Our target today is a bacterial YCII-related domain-containing protein, and our binder is a nanobody, a single antibody domain of 112 residues. Both are numbered straight along the chain, so these are not the numbers of an antibody scheme.

Target sequence: MRFMVIVKATQASEAGEMPSEELLAAMGRYNEELVKAGVMLAGEGLQPSAKGARVRFSGNARTVIDGPFAETRELIAGFWMFQVASLEEAIEWVKRCPNPFDGESEIEIRQVFEAEDFGEEFTPELREREERLRAELEKRN

Starting nanobody: EVQLVESGGGLVQAGGSLRLSCVASGIFSGLYNMAWYRQPPGNERDWVATIADEFTLYADSVKGRFTVSRDNAKNTLYLQMNSLEPEDTATYYCWDNQRAIWGQGTLVTVSS

A model of the two together, with the target as the first chain:
Amino acid sequence: MRFMVIVKATQASEAGEMPSEELLAAMGRYNEELVKAGVMLAGEGLQPSAKGARVRFSGNARTVIDGPFAETRELIAGFWMFQVASLEEAIEWVKRCPNPFDGESEIEIRQVFEAEDFGEEFTPELREREERLRAELEKRN
Amino acid sequence: EVQLVESGGGLVQAGGSLRLSCVASGIFSGLYNMAWYRQPPGNERDWVATIADEFTLYADSVKGRFTVSRDNAKNTLYLQMNSLEPEDTATYYCWDNQRAIWGQGTLVTVSS
Repeated sequence: MRFMVIVKATQASEAGEMPSEELLAAMGRYNEELVKAGVMLAGEGLQPSAKGARVRFSGNARTVIDGPFAETRELIAGFWMFQVASLEEAIEWVKRCPNPFDGESEIEIRQVFEAEDFGEEFTPELREREERLRAELEKRN
Repeated sequence: EVQLVESGGGLVQAGGSLRLSCVASGIFSGLYNMAWYRQPPGNERDWVATIADEFTLYADSVKGRFTVSRDNAKNTLYLQMNSLEPEDTATYYCWDNQRAIWGQGTLVTVSS
């Protein structure tokens, strides 16, 4: 199973405060172990929402809304993609993470859809197209 | 191709110990991220333990009683199970995370 592992933003991260050298080193060691274990498929930190935008869809309309965005605890400061066999295992891997911020913080864990999770509307033809695209992306990496 | 074969299951009384083995055939590069799962009768598979590089991780229900280890010279994953309880009764499976492969399972029955 694949899981998106989401580091929730804080007031500090949205203000652009940088992690200490000590925290960066601890996170680097954690990431190295995830890679060696074959758990991490991807992982990145994100800039504050002030450097971002949203595109709002309404019928045929496309509206650009510049950051920063409200509701800091609903924003994202970083993520991983995990390859593990269960949510319970994903939770145990996440418990080993250094606290990503000074004070209280949260990491949200969400299961990624696989092809078999879609209903019959995900036809064999659509599945084959998706598989070709995934194979093309792996070839580029 | 790679196959995983579990062994060492059986009937054991509560408080007893048992050691499970999982032998991987067709591997020469060693065992990197391996796990034990168990399926109690009539239930879904539950995670038990993971060994990956220098990390070992355990479900809360087995922590302090079970130990996962490996011998890469023999391509073998182990689960040492101590202080067994009737609730530990299940079919135990090994899992290779890199290759997304299950073993066939070995039955453990703990009598009260």

Everything here is computed, structures and outcomes alike, and no experiment stands behind any of it.

Let's look at how the starting design sits. The target offers mostly helix: E33, K36 and A37 on one stretch, and E88, E89, E92, W93, K95 and R96 on another, with Q83 to S86 close by. It is a surface rich in acid, with a few basic residues and one exposed tryptophan.

The binder's CDR2 covers much of it. T50 hydrogen-bonds to the target's E89, A52 sits against A37 and W93, D53 lies by K36, F55 touches E33, W93 and R96, and L57 rests on E92, W93 and R96. From CDR1, N33 hydrogen-bonds to the backbone of A37. From CDR3, N97 does the same to the backbone of Q83, while W95 meets A85. Two framework residues help: Y37 contacts A85 and E89, and W47 lies along E88, E89 and E92. One blemish is D60, whose negative charge sits near the target's E92.

In each trial, substitutions are made on the best design so far, which I'll call the parent sequence. Try guessing each result before I give it.

## Trial 1: T50V + A52I + F55Y

All three substitutions are in CDR2. T50 hydrogen-bonds to the target's E89, A52 nestles against A37 and W93, and F55 covers E33, W93 and R96. Valine removes a hydroxyl, isoleucine adds bulk, and tyrosine adds a hydroxyl to the ring.

The combination is predicted to be strongly deleterious, so the parent sequence stays. The model no longer gives a dependable arrangement, and there are no new contacts to read. Valine cannot make threonine's side-chain hydrogen bond, which may contribute, but three changes at once leave the blame unassigned.

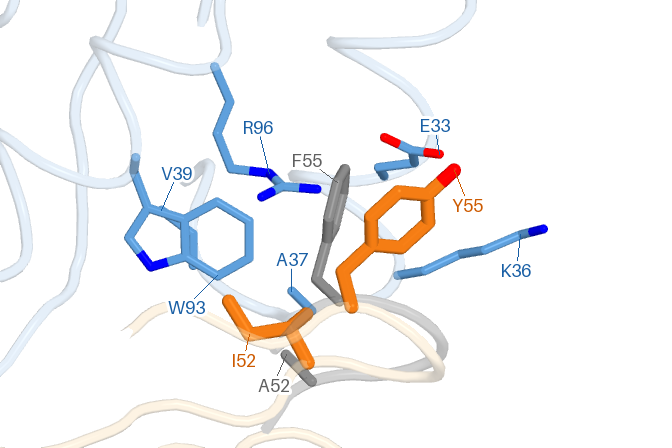
Close-up of F55Y and A52I laid onto the earlier design's pose, with the old side chains in gray, the new ones in orange, and the target's E33, K36, A37, V39, W93 and R96 in blue. Dashes in these pictures mark polar contacts in a single prediction; the text goes by what most predictions agree on, which may be fewer bonds.

## Trial 2: N33S + A59K + A100K

Here one substitution falls in each CDR. N33 hydrogen-bonds to the backbone of the target's A37. A59, in CDR2, and A100, in CDR3, have no lasting contact with the target. Serine is a shorter polar residue, and each lysine brings a positive charge.

Predicted binding is improved, and this triple variant becomes the parent sequence. S33 now rests against A37 without the old hydrogen bond, K59 forms a salt bridge with the target's E88, and K100 lies against Q83. Nearby, the binder's W102 picks up contact with A85. A likely contributor is the pairing of opposite charges at K59, though the trial doesn't separate it from the other two changes.

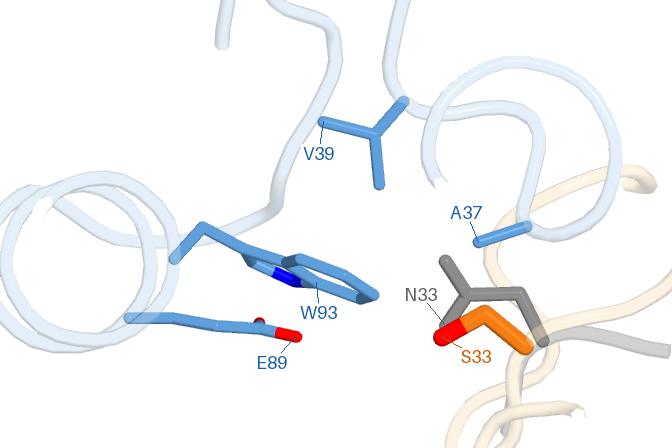
Close-up of N33S with the target's A37, V39, E89 and W93.

## Trial 3: Y32L + D53I + L57Y

Y32, in CDR1, only grazes the target's K36 and A37. In CDR2, D53 makes a salt bridge with K36 while sitting near the like-charged E33, and L57 lies against E92, W93 and R96. The trial puts greasy residues at 32 and 53 and an aromatic one at 57.

Computed binding goes down sharply, and the parent sequence is kept. No reliable new pose emerges. Isoleucine has no charge to offer K36, so losing that salt bridge is one plausible cost, but the three effects can't be pulled apart.

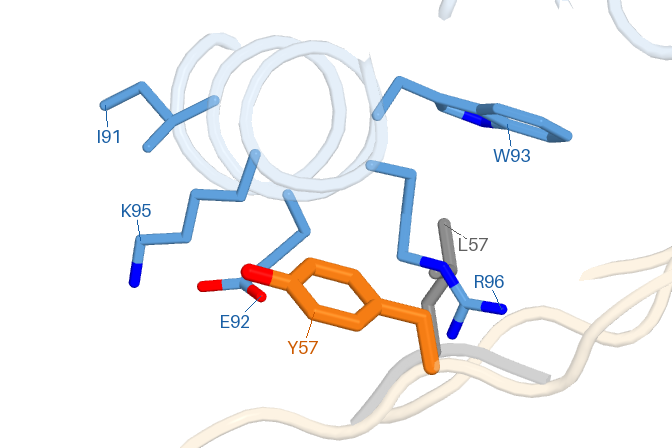
Close-up of L57Y laid onto the earlier design's pose, with the target's I91, E92, W93, K95 and R96.

## Trial 4: Y32V

Now a single substitution, back at CDR1 position 32. Tyrosine's contact with the target's K36 and A37 is slight, and valine is smaller and has no hydroxyl.

This one is predicted to be neutral, and the parent sequence stays as it is. V32 settles against A37. Perhaps that small greasy contact makes up for the little that tyrosine was providing in this parent.

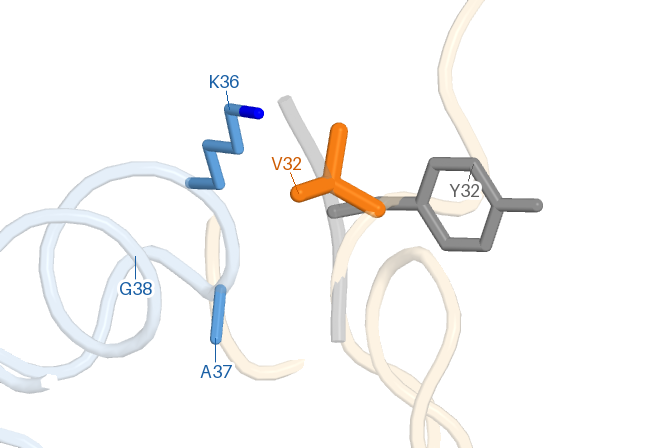
Close-up of Y32V with the target's K36, A37 and G38.

## Trial 5: T50G

T50 again, this time alone. It both hydrogen-bonds to the target's E89 and lies against it. Glycine takes the whole side chain away.

The modelled interaction gets much weaker, so threonine remains in the parent sequence. The new pose can't be trusted in detail. Still, with no side chain, glycine cannot replace either of threonine's side-chain contacts with E89, and that probably matters.

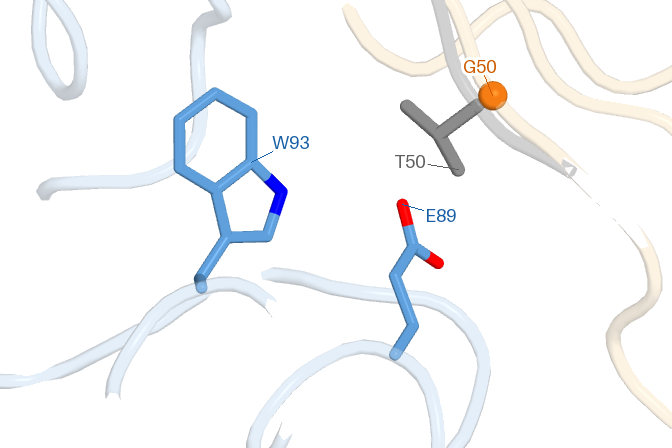
Close-up of T50G with the target's E89 and W93.

## Trial 6: L31M + D53N + L57R

L31, in CDR1, leans on the target's K36. D53 has its salt bridge with K36 and its uneasy closeness to E33. L57 spans E92, W93 and R96. Methionine stays greasy, asparagine drops a negative charge, and arginine adds a positive one.

Together they are expected to reduce affinity severely, and the parent sequence is unchanged. No clear set of new contacts comes out. Arginine might be drawn to E92, but it would also face the like charge of R96. That is only a possible reason, since the other two substitutions are present as well.

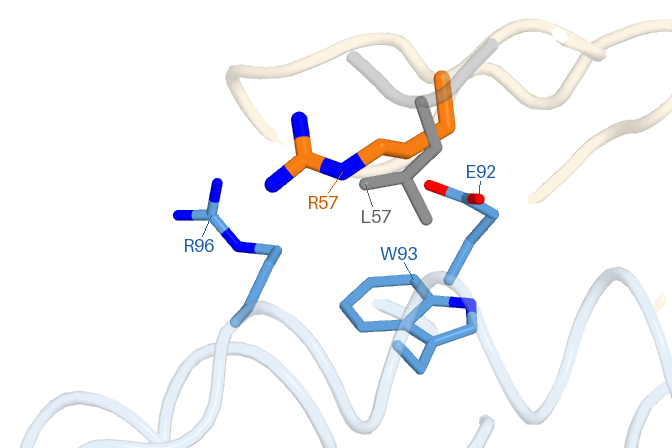
Close-up of L57R with the target's E92, W93 and R96.

## Trial 7: F55S

F55, in CDR2, is a large aromatic residue touching the target's Y30, E33, W93 and R96. Serine is far smaller and polar, so the swap trades surface coverage for a hydroxyl.

Computed binding goes up, and F55S joins the parent sequence. S55 hydrogen-bonds to E33 and keeps touching E33 and W93, while contact with Y30 and R96 is gone. Elsewhere, K59 now also lies against E88, and S33 loses its packing on A37. As the only substitution here, F55S can take the credit, and a plausible reason is that a small hydroxyl suits the acidic E33 better than a greasy ring does.

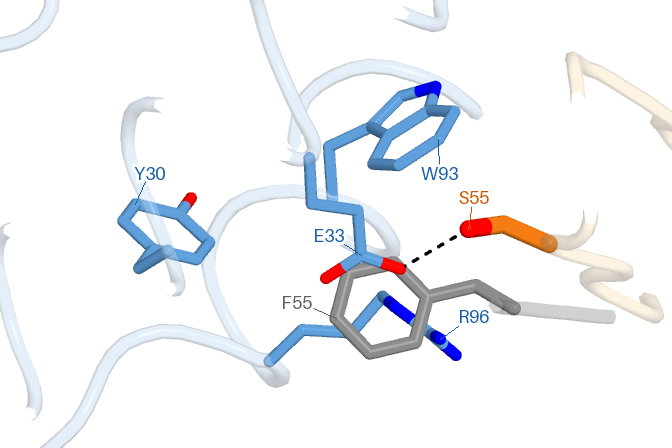
Close-up of F55S with the target's Y30, E33, W93 and R96.

## Trial 8: Y32V + S55W + K59I

In the current parent, Y32 hydrogen-bonds to the backbone of the target's K36 and rests on that residue. S55 hydrogen-bonds to E33, and K59 holds its salt bridge with E88. The trial brings in valine, tryptophan and isoleucine, all less polar than a serine or a lysine.

The set is predicted to be strongly deleterious, and the parent sequence carries on. This time we can read the pose. W55 covers Y30, E33, W93 and R96, but V32 and I59 hold no steady contact. The binder's Y37 loses its hydrogen bonds to S86, and S33 exchanges its hydrogen bond to the A37 backbone for packing. There are gains too: D53 forms a salt bridge with K36, and the backbone of E54 hydrogen-bonds to E33. Isoleucine cannot keep lysine's charge pairing with E88, which is one likely cost among several.

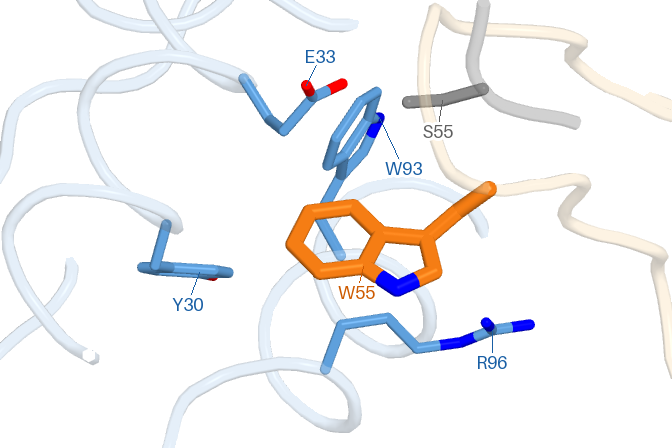
Close-up of S55W with the target's Y30, E33, W93 and R96.

## Trial 9: L57N

L57 sits against the target's E92, W93 and R96. Asparagine is close to leucine in size but polar, which makes this a fairly clean test of greasiness.

Predicted binding is greatly reduced, and leucine stays in the parent sequence. The new contacts are too uncertain to describe. The likeliest explanation is that a polar amide is a poor substitute for a greasy side chain beside W93.

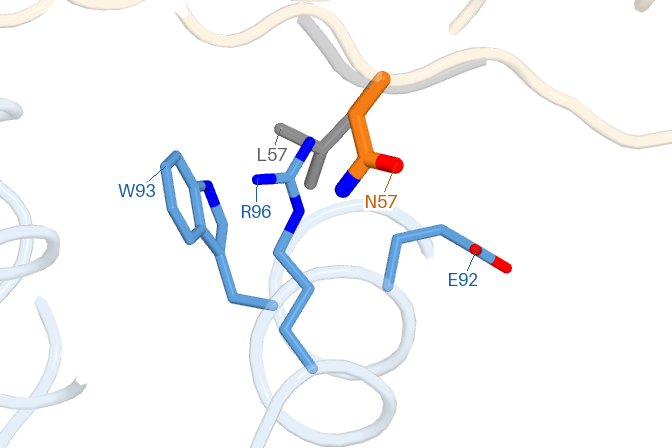
Close-up of L57N with the target's E92, W93 and R96.

## Trial 10: D53N + L57R + K59S

Three CDR2 positions change together. D53 lies against the target's K36, L57 against E92, W93 and R96, and K59 is paired with E88. Two of the substitutions remove a charge, and the third adds one.

The modelled interaction gets far weaker, so the parent sequence holds. Again there is no dependable pose. Asparagine and serine give up charges that suit K36 and E88, a reasonable partial explanation, but the trial can't divide the loss among the three.

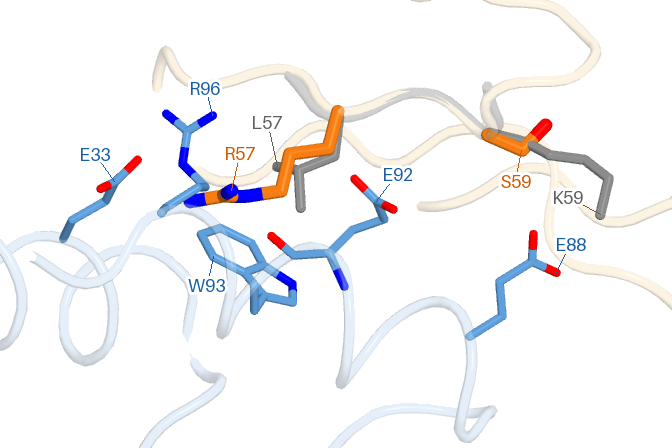
Close-up of L57R and K59S laid onto the earlier design's pose, with the target's E33, E88, E92, W93 and R96.

## Trial 11: F28N + Y58I + Q98D

These positions lie at the margins. F28, in CDR1, and Q98, in CDR3, have no steady contact with the target, and Y58, in CDR2, just brushes E92. The new residues are a polar one, a greasy one and an acidic one.

The trio is predicted to be beneficial, and it is carried into the parent sequence. Yet N28 and I58 make no lasting contact, D98 comes only marginally near the target's G38, and K59 even loses its packing on E88. The contacts don't explain this gain, and no single substitution can claim it.

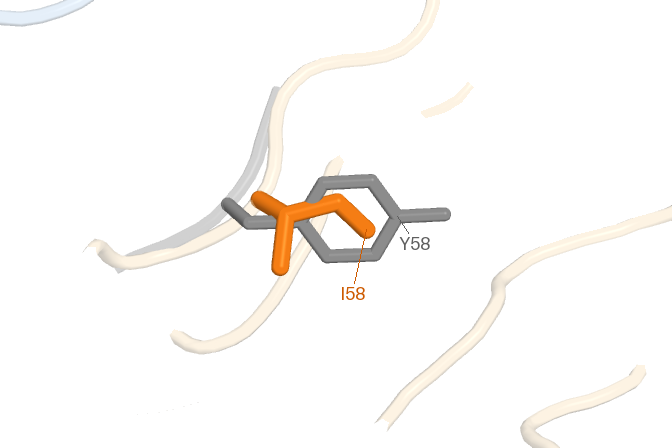
Close-up of Y58I, where no target residue is near enough to be drawn.

## Trial 12: Y32S + D53S + L57V

Y32 hydrogen-bonds to the backbone of the target's K36, D53 rests on K36, and L57 covers E92, W93 and R96. Each is replaced by something smaller.

The combination is expected to reduce affinity severely, and the parent sequence stands. S32 and S53 make no steady contact, and V57 keeps W93 and R96 but not E92. A52 and S55 both lose their contact with W93, though E54 gains a salt bridge with K36. Smaller side chains probably leave less to hold this region together, with the shares of the loss unknown.

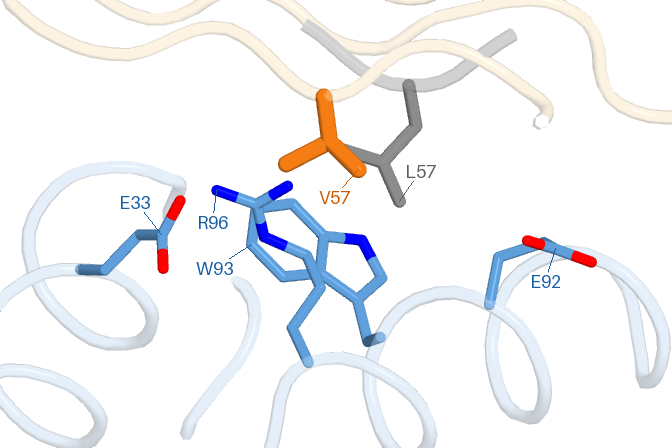
Close-up of L57V with the target's E33, E92, W93 and R96.

## Trial 13: S33D + L57A + K100R

S33 hydrogen-bonds to the backbone of the target's A37, L57 lies on E92, W93 and R96, and K100 touches Q83. Aspartate adds a negative charge, alanine trims leucine back, and arginine keeps lysine's charge on a larger group.

Computed binding drops steeply, leaving the parent sequence in place. No new contacts can be trusted. Alanine offers much less greasy surface than leucine, a likely part of the cost, but this trial doesn't isolate it.

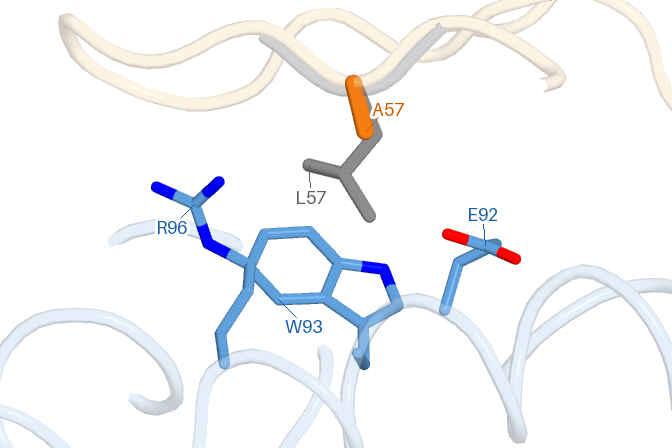
Close-up of L57A laid onto the earlier design's pose, with the target's E92, W93 and R96.

## Trial 14: L57N

We have met this substitution before, but the parent now also carries the three changes from trial 11. L57 still lies against the target's E92, W93 and R96. Does the new background make asparagine acceptable?

It does not: the substitution is again predicted to be strongly deleterious, and leucine remains. The pose is again unclear. The same inference serves, that a polar group poorly replaces a greasy one here.

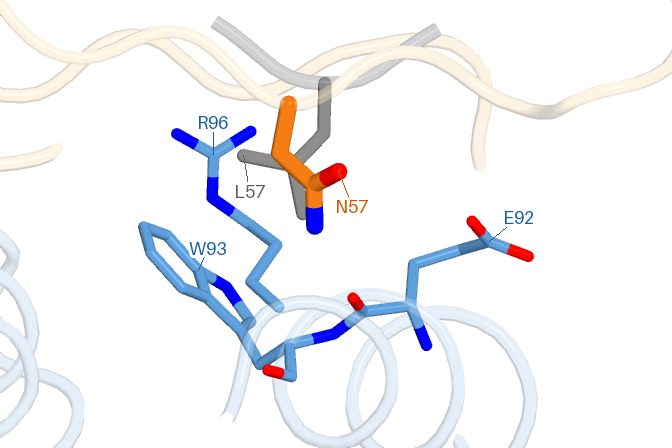
Close-up of L57N in the later parent sequence, with the target's E92, W93 and R96.

## Trial 15: T50N

T50 hydrogen-bonds to the target's E89. Asparagine is also polar and can also form hydrogen bonds, but it is larger.

Predicted binding is heavily reduced, and threonine keeps its place in the parent sequence. With no reliable pose, the contacts can't tell us why. Polarity alone evidently isn't enough for the model, and asparagine's extra size may be a problem.

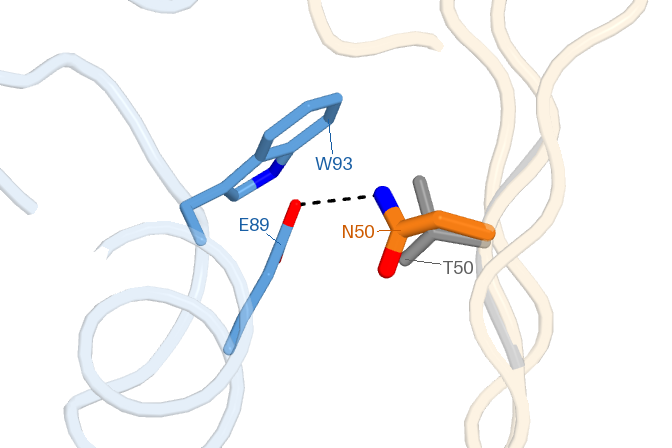
Close-up of T50N with the target's E89 and W93.

## Trial 16: D53F + S55A + N97Y

D53 lies against the target's K36, S55 hydrogen-bonds to E33 and touches W93, and N97, in CDR3, hydrogen-bonds to the backbone of Q83. The replacements are a large aromatic, a small greasy residue and another large aromatic.

The modelled interaction becomes much weaker, and the parent sequence is retained. No dependable new contacts appear. Phenylalanine has no charge for K36 and alanine no hydroxyl for E33, so lost polar contacts are a fair suspicion, though not a separated one.

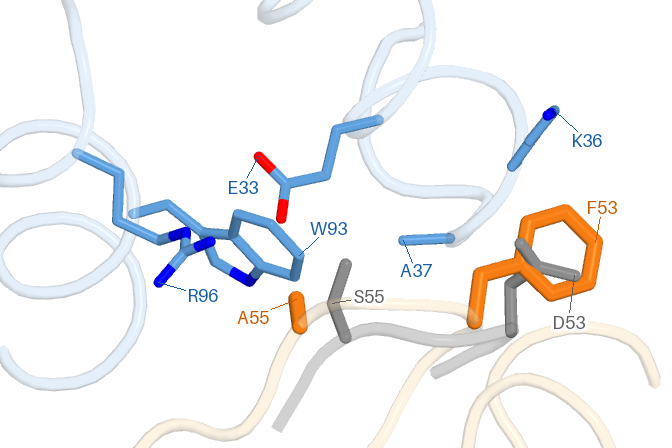
Close-up of S55A and D53F with the target's E33, K36, A37, W93 and R96.

## Where we finish

The best design is the parent sequence left by trial 11. It carries F28N + N33S + F55S + Y58I + A59K + Q98D + A100K, and its predicted binding is far better than the starting design's. Confidence in the modelled interface is moderate.

Final nanobody: EVQLVESGGGLVQAGGSLRLSCVASGINSGLYSMAWYRQPPGNERDWVATIADESTLIKDSVKGRFTVSRDNAKNTLYLQMNSLEPEDTATYYCWDNDRKIWGQGTLVTVSS

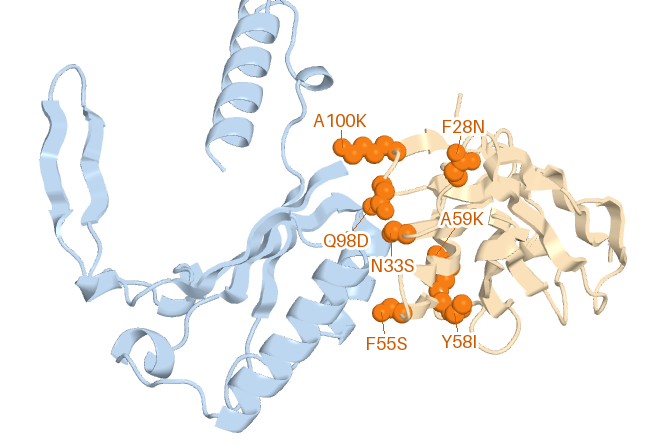
The whole final complex, with the target in pale blue, the binder in pale orange, and the side chains that differ from the start shown as orange spheres.

## What this target wants from a binder

The predictions favor a CDR2 that matches the target's helices closely. The firmest lesson is at position 57, where leucine lies over E92, W93 and R96. Asparagine alone fails in two backgrounds, and every combination that replaces this leucine fares badly too. Keep a greasy side chain of leucine's size, and be wary even of valine or alanine.

Position 50 wants threonine, facing E89. Glycine and asparagine each fail alone, so neither an empty space nor just any polar group will do.

Position 55 favors a small hydroxyl side chain near E33. Serine beats phenylalanine in a direct test. Tryptophan touches more of the target, yet appears in a much weaker combination, so more contact need not mean better predicted binding.

Charge lessons are more tentative, because those substitutions always came in company. Lysine at 59 suits E88, and aspartate at 53 suits K36; every combination that removes either one does poorly. Position 32 is more forgiving: valine alone is neutral in an early parent, but combinations that replace the tyrosine later fare badly.

At the edges, serine at 33 and lysine at 100 arrive with a gain, and asparagine at 97 reaches the Q83 backbone, but none has been tested alone. The gain from trial 11 is still unexplained. The predictions favor keeping the central CDR2 contacts, matching charge to charge, and testing the uncertain positions one at a time.